The target was a protein adenylyltransferase from Actinomycetota, or possibly one domain of it.

Target sequence: MTTAIGAATVAAWAVAAQRLEGWEPDDEEIAALSSLAGGAISVGDYLAGCRRRYVDDVPRRTPVLARRRPYLIRGTDVLDNNLDISSMQVLARAEHAVVAGRTVRLLTQPVAVRSVGDVHRALFADVYSWAGEPRTIDISKRGTRFAAVHEIAAGMARTDRDVTEALACADGYSPTALGHRLARIYADYNAIHPFREGNGRAGTMLLQLIAMRGGRWLALDRLTGGEWLAASRASIAGTTVVGPDAEPLRALLEPLIVG

Starting minibinder sequence: MSELEELLSFNPEALAKDPEGLALLRAWEPSIDSHVEEMKDLAKEAEEFVGPLNEELFVDFVYELRGISQDAGVDEDIAEVIIQKAVKEIRGQ

All structures here were computed, and each outcome reflects a predicted interface rather than a measured affinity.

The first mutant combined Glu45→Leu in binder helix 3 with Arg66→Ala in helix 4. Glu45 had lain against target Leu65 and formed a salt bridge with target Arg67, while Arg66 rested on target Asp77. The modelled interface deteriorated sharply, and no reliable pose emerged. Removing two charges that complemented their neighbours was a plausible cause.

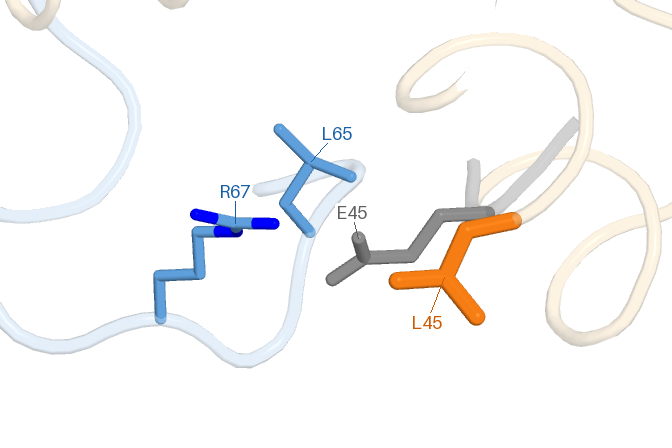
Glu45→Leu beside target Leu65 and Arg67, with the old side chain gray, the new one orange and target residues blue. Each close-up shows one of several predicted models, with close polar atoms joined by dashes; a bond that most other predictions lack is treated as absent in the text.

The second mutant carried Glu20→Met, Glu45→Tyr, Glu64→Asp and Arg66→Leu. Binder Glu20, in helix 3, had paired with target Arg233. Glu64, in helix 4, had paired with target Arg69 and hydrogen-bonded to the backbone of target Val64 and Leu65. A steep deterioration followed, with no dependable placement. Two salt-bridging acids were gone, and the shorter aspartate may not have reached that backbone.

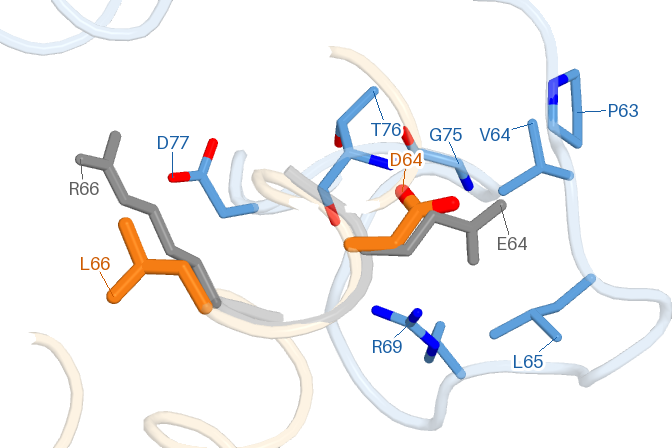
Glu64→Asp and Arg66→Leu near target Val64, Leu65, Arg69 and Asp77.

Next came Trp28→Gly, Ala46→Trp, Arg66→Glu and Asp71→Ser. In binder helix 3, Trp28 had leaned on target Arg145, and Ala46 on target Val64 and Leu65. Asp71, in helix 4, had formed a salt bridge with target Arg69. The modelled interface deteriorated greatly, leaving the pose uncertain. Glycine may have loosened the helix, and tryptophan may have crowded alanine's small space.

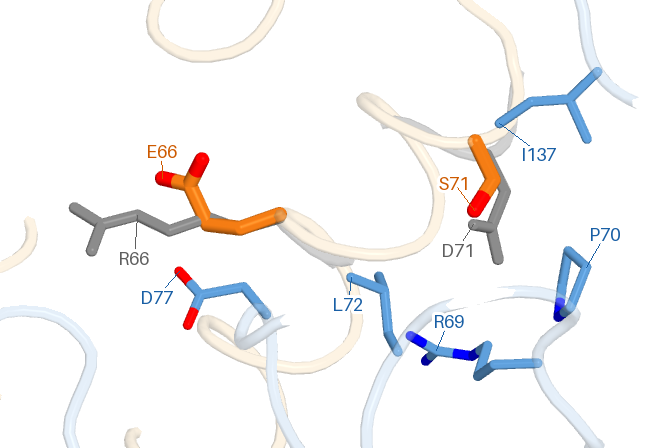
Asp71→Ser and Arg66→Glu near target Arg69, Pro70 and Asp77.

Leu42→Arg, Asp60→Glu, Glu64→Asp and Val74→His were then combined. Binder Leu42 (helix 3) had grazed target Leu65 and Arg67, Asp60 (helix 4) had paired with target Arg61, and loop residue Val74 had brushed target Ser140. The result was a severe deterioration without a credible pose. Possible causes included the shortened acid at position 64 and a new positive charge near target Arg67.

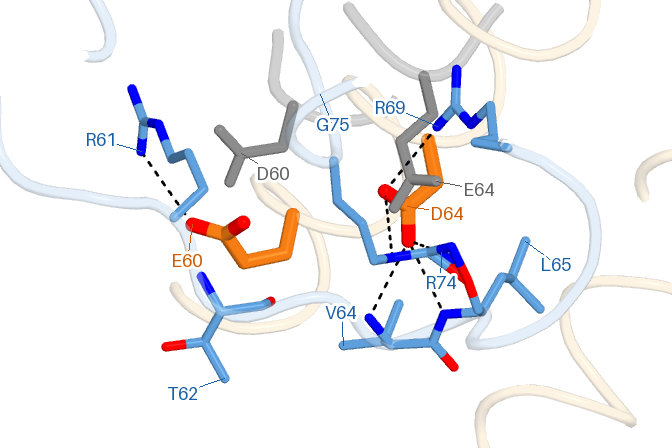
Glu64→Asp and Asp60→Glu near target Arg61, Val64, Leu65 and Arg69.

The fifth mutant contained Glu45→Arg, Glu64→His, Asp71→Ser and Glu76→Asp. The first three replaced binder acids paired with target Arg67 or Arg69, while Glu76, in helix 5, had only skimmed target Arg142. The modelled interface deteriorated markedly and the binder shifted. His64 still packed and hydrogen-bonded at target Leu65, but the other new residues made no lasting contact. Losing three salt bridges probably weakened the predicted hold on this arginine-rich loop.

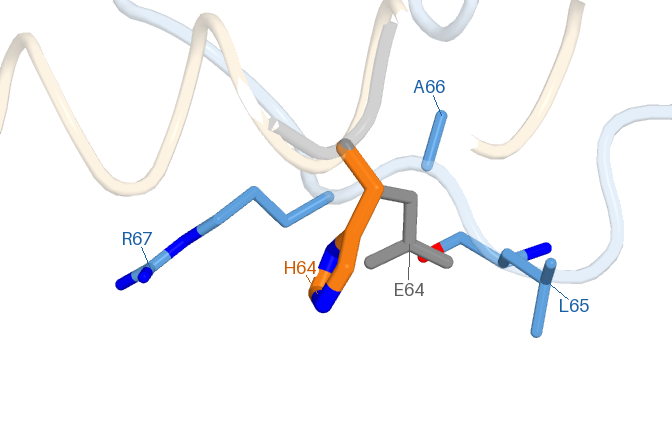
Glu64→His beside target Leu65, Ala66 and Arg67.

Leu24→Ile, Phe49→Asp, Phe61→Lys and Gln70→Tyr followed. In binder helix 3, Leu24 had grazed target Arg142 and Gly143, and Phe49 had covered target Val64, Leu65 and Ala66. In helix 4, Phe61 had touched target Val64, while Gln70 hydrogen-bonded to target Arg196 and the Asp77 backbone. Deterioration was again large, and the pose unresolved. Two charges probably suited the nonpolar patch poorly compared with the rings they replaced.

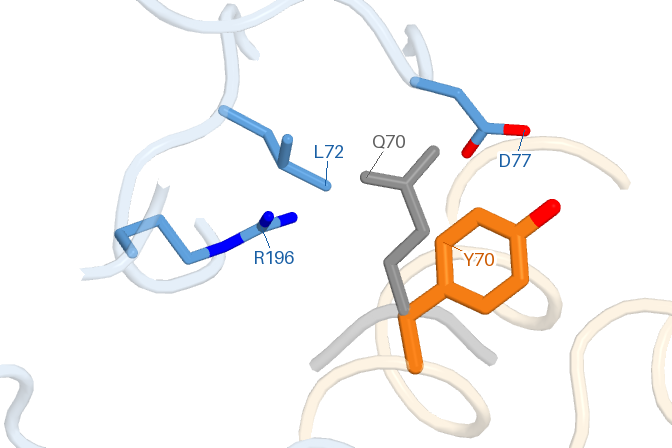
Gln70→Tyr near target Leu72, Asp77 and Arg196.

The seventh mutant paired Asp71→Trp with Asp75→Tyr. Binder Asp71 had met target Arg69 and Pro70, and loop residue Asp75 had hydrogen-bonded to the backbone of target Arg142 and Gly143. The modelled interface deteriorated badly, with no trustworthy arrangement. Bulky aromatics presumably could not reproduce the polar contacts of these compact acids.

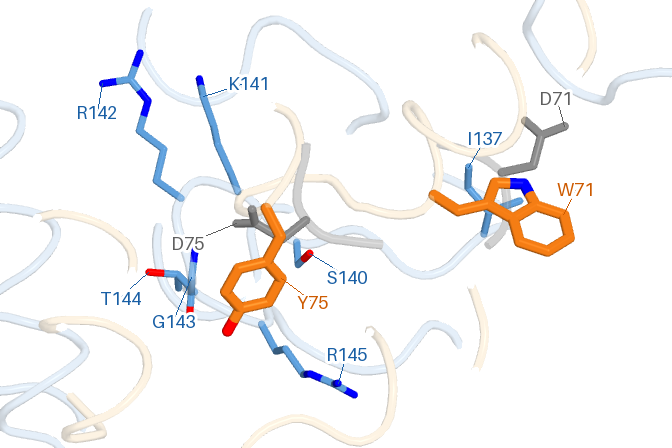
Asp71→Trp and Asp75→Tyr, with target Ser140, Arg142 and Gly143.

Glu64→Thr and Asp71→Leu replaced both binder acids that had paired with target Arg69. A heavy deterioration resulted, and the binder could not be placed reliably. Neither replacement offered a negative charge, and threonine probably lacked glutamate's reach to the target backbone.

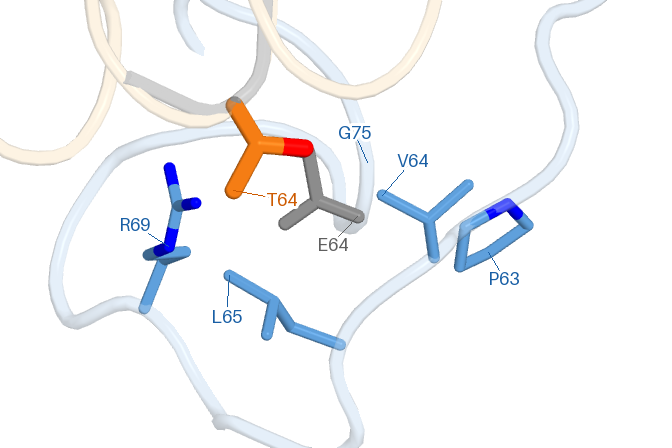
Glu64→Thr near target Val64, Leu65 and Arg69.

Tyr63→Lys and Gln70→Glu altered binder helix 4, where Tyr63 had rested on target Arg61 and Gln70 had reached target Leu72, Asp77 and Arg196. The modelled interface deteriorated substantially. Lys63 lay near the like-charged target Arg61, Glu70 found no stable partner, and the binder's salt bridges from Glu3 and Glu20 disappeared. Repulsion at target Arg61, and perhaps at Asp77, may have contributed.

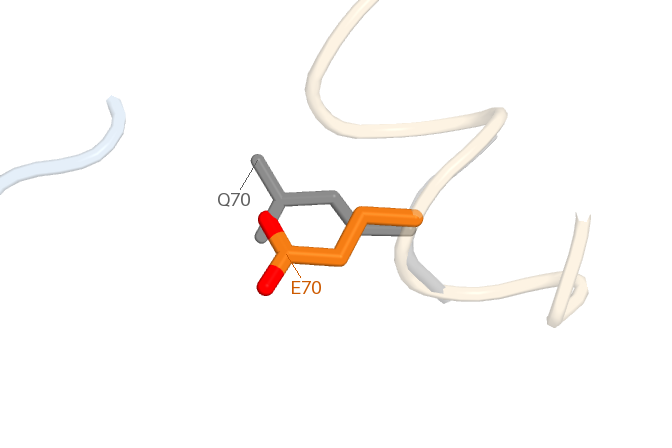
Close-up of the binder substitution Gln70→Glu.

The tenth mutant joined Leu24→Phe, at a lightly engaged binder position near target Arg142 and Gly143, with Arg66→Glu, facing target Asp77. It brought a pronounced deterioration and no convincing pose. Every replacement at position 66 had removed a positive charge beside that acid, a possible shared cause, although the larger ring could also have interfered.

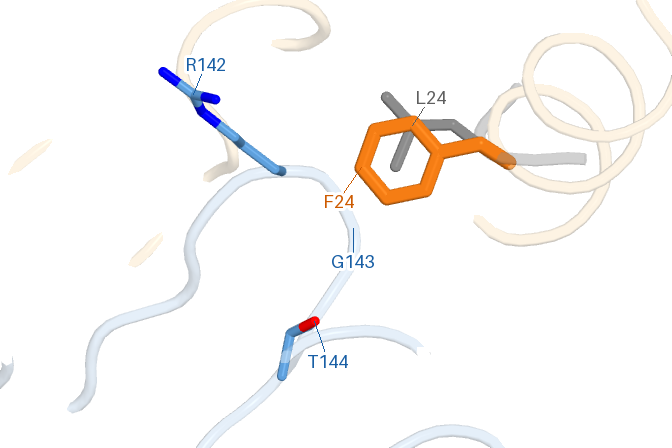
Leu24→Phe near target Arg142, Gly143 and Thr144.

Phe49→Tyr and Asp60→Asn changed the binder ring covering target Val64, Leu65 and Ala66, and the acid paired with target Arg61. The modelled interface improved, and this mutant became the current lead. Tyr49 preserved the packing and added a hydrogen bond to target Arg74. Asn60 traded the salt bridge for packing and hydrogen bonding with target Arg61, plus a bond to the target Thr62 backbone. These additions apparently outweighed contacts lost by binder Ala46 and Gln70, though neither substitution could be credited alone.

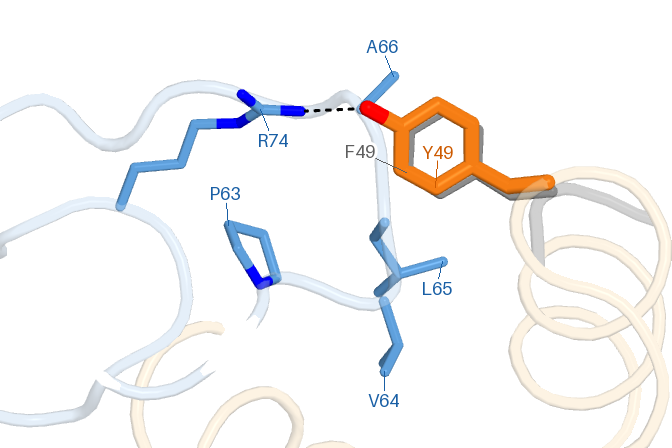
Phe49→Tyr beside target Val64, Leu65, Ala66 and Arg74.

Leu42→Phe, Asn60→Glu, Tyr63→Glu and Ile78→Val were made on that lead. Binder Leu42 had touched target Leu65, Asn60 target Arg61 and Thr62, and Tyr63 target Arg61 and Asp77. Ile78, in helix 5, had no regular partner. The modelled interface deteriorated drastically, and its pose was doubtful. Exchanging a packing ring for an acid near target Asp77 may have been costly.

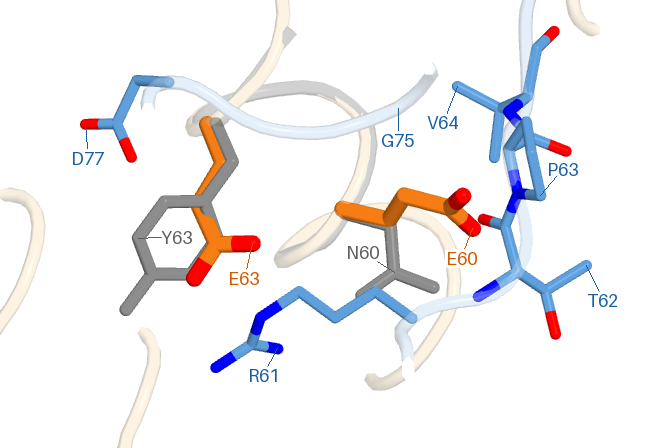
Asn60→Glu and Tyr63→Glu near target Arg61, Thr62 and Asp77.

Another mutant carried Tyr49→Lys, Asn60→Glu, Phe61→Tyr and Gln70→Lys. Binder Tyr49 and Phe61 had flanked target Val64, while Asn60 and Gln70 hydrogen-bonded to target Arg61 and Arg196, respectively. Relative to the current lead, deterioration was severe, with no settled pose. The lysines plausibly fitted poorly where neutral side chains had bonded to target arginines.

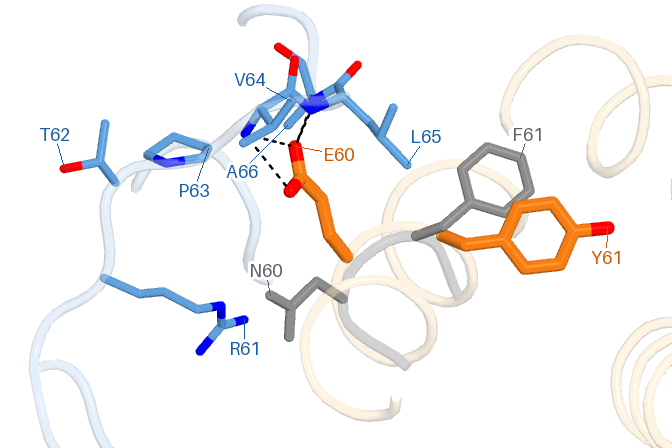
Asn60→Glu and Phe61→Tyr near target Arg61, Thr62 and Val64.

Leu15→Phe, Leu24→Ile, Ile68→Val and Asp77→Glu were tested together. Binder Leu15 (helix 2) had no consistent contact, Leu24 grazed target Gly143, Ile68 (helix 4) brushed target Leu65 and Arg69, and Asp77 (helix 5) paired with target Arg142. The modelled interface improved, and all four substitutions entered the current lead. Ile24 packed against target Arg142 and Gly143, Glu77 retained the salt bridge, and Phe15 and Val68 made only glancing contact. Binder Asp75 also gained packing on target Arg142, suggesting a closer fit around that loop. Ile24 had appeared in the sixth mutant too, so its companions evidently mattered.

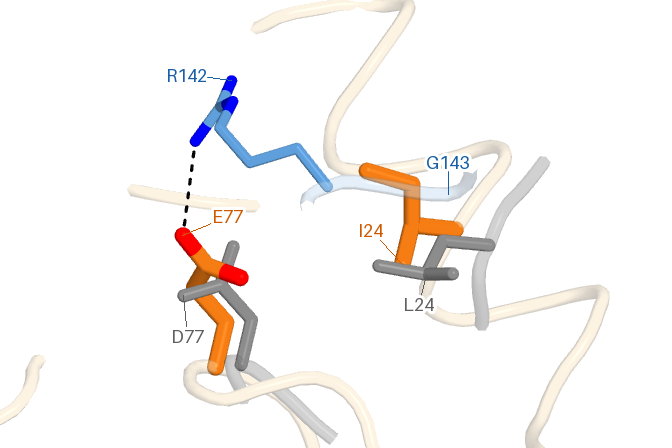
Leu24→Ile and Asp77→Glu beside target Arg142 and Gly143.

Tyr49→Lys, Asn60→Glu, Tyr63→Phe and Gln70→Lys were then introduced. The outgoing binder residues had hydrogen-bonded to target Arg74 (Tyr49) and Arg196 (Gln70), or lain against target Arg61 (Asn60 and Tyr63). The modelled interface deteriorated sharply. Glu60 formed a salt bridge with target Arg61, and Phe63 kept its packing. Both lysines found target backbone partners but lost the bonds to arginine, and Lys49 no longer covered target Val64 or Ala66. Those losses probably outweighed the new ion pair.

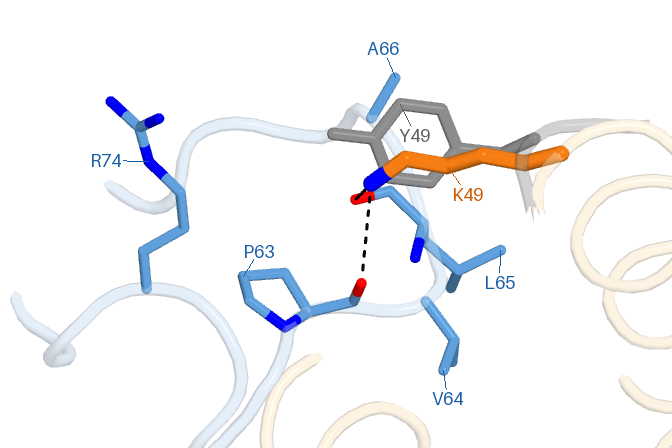
Tyr49→Lys near target Val64, Leu65, Ala66 and Arg74.

The best design, which had a confidently predicted interface, therefore carried Leu15→Phe, Leu24→Ile, Phe49→Tyr, Asp60→Asn, Ile68→Val and Asp77→Glu.

Final sequence: MSELEELLSFNPEAFAKDPEGLAILRAWEPSIDSHVEEMKDLAKEAEEYVGPLNEELFVNFVYELRGVSQDAGVDEEIAEVIIQKAVKEIRGQ

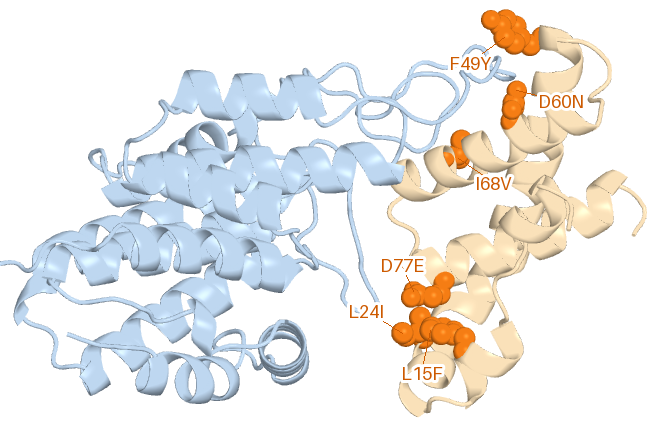
The whole final complex, with the target pale blue, the binder pale orange and side chains differing from the start as orange spheres.

Although no substitution was tested alone, the predictions favored nonpolar cover for target Val64 and Leu65, supplied by binder Leu42, Ala46, Tyr49, Val50, Leu57 and Phe61. They favored acids at binder positions 3, 20, 45, 71 and 77 opposite target arginines, Glu64 and Asp75 against exposed target backbone, and Arg66 beside target Asp77. Neutral hydrogen bonding through binder Tyr49, Asn60 and Gln70 suited other arginines, as did packing by Ile24, Trp28 and Tyr63. They disfavored designs that put charges on the nonpolar patch, placed positive residues near target arginines, shortened Glu64 or replaced the compact acids with bulky side chains.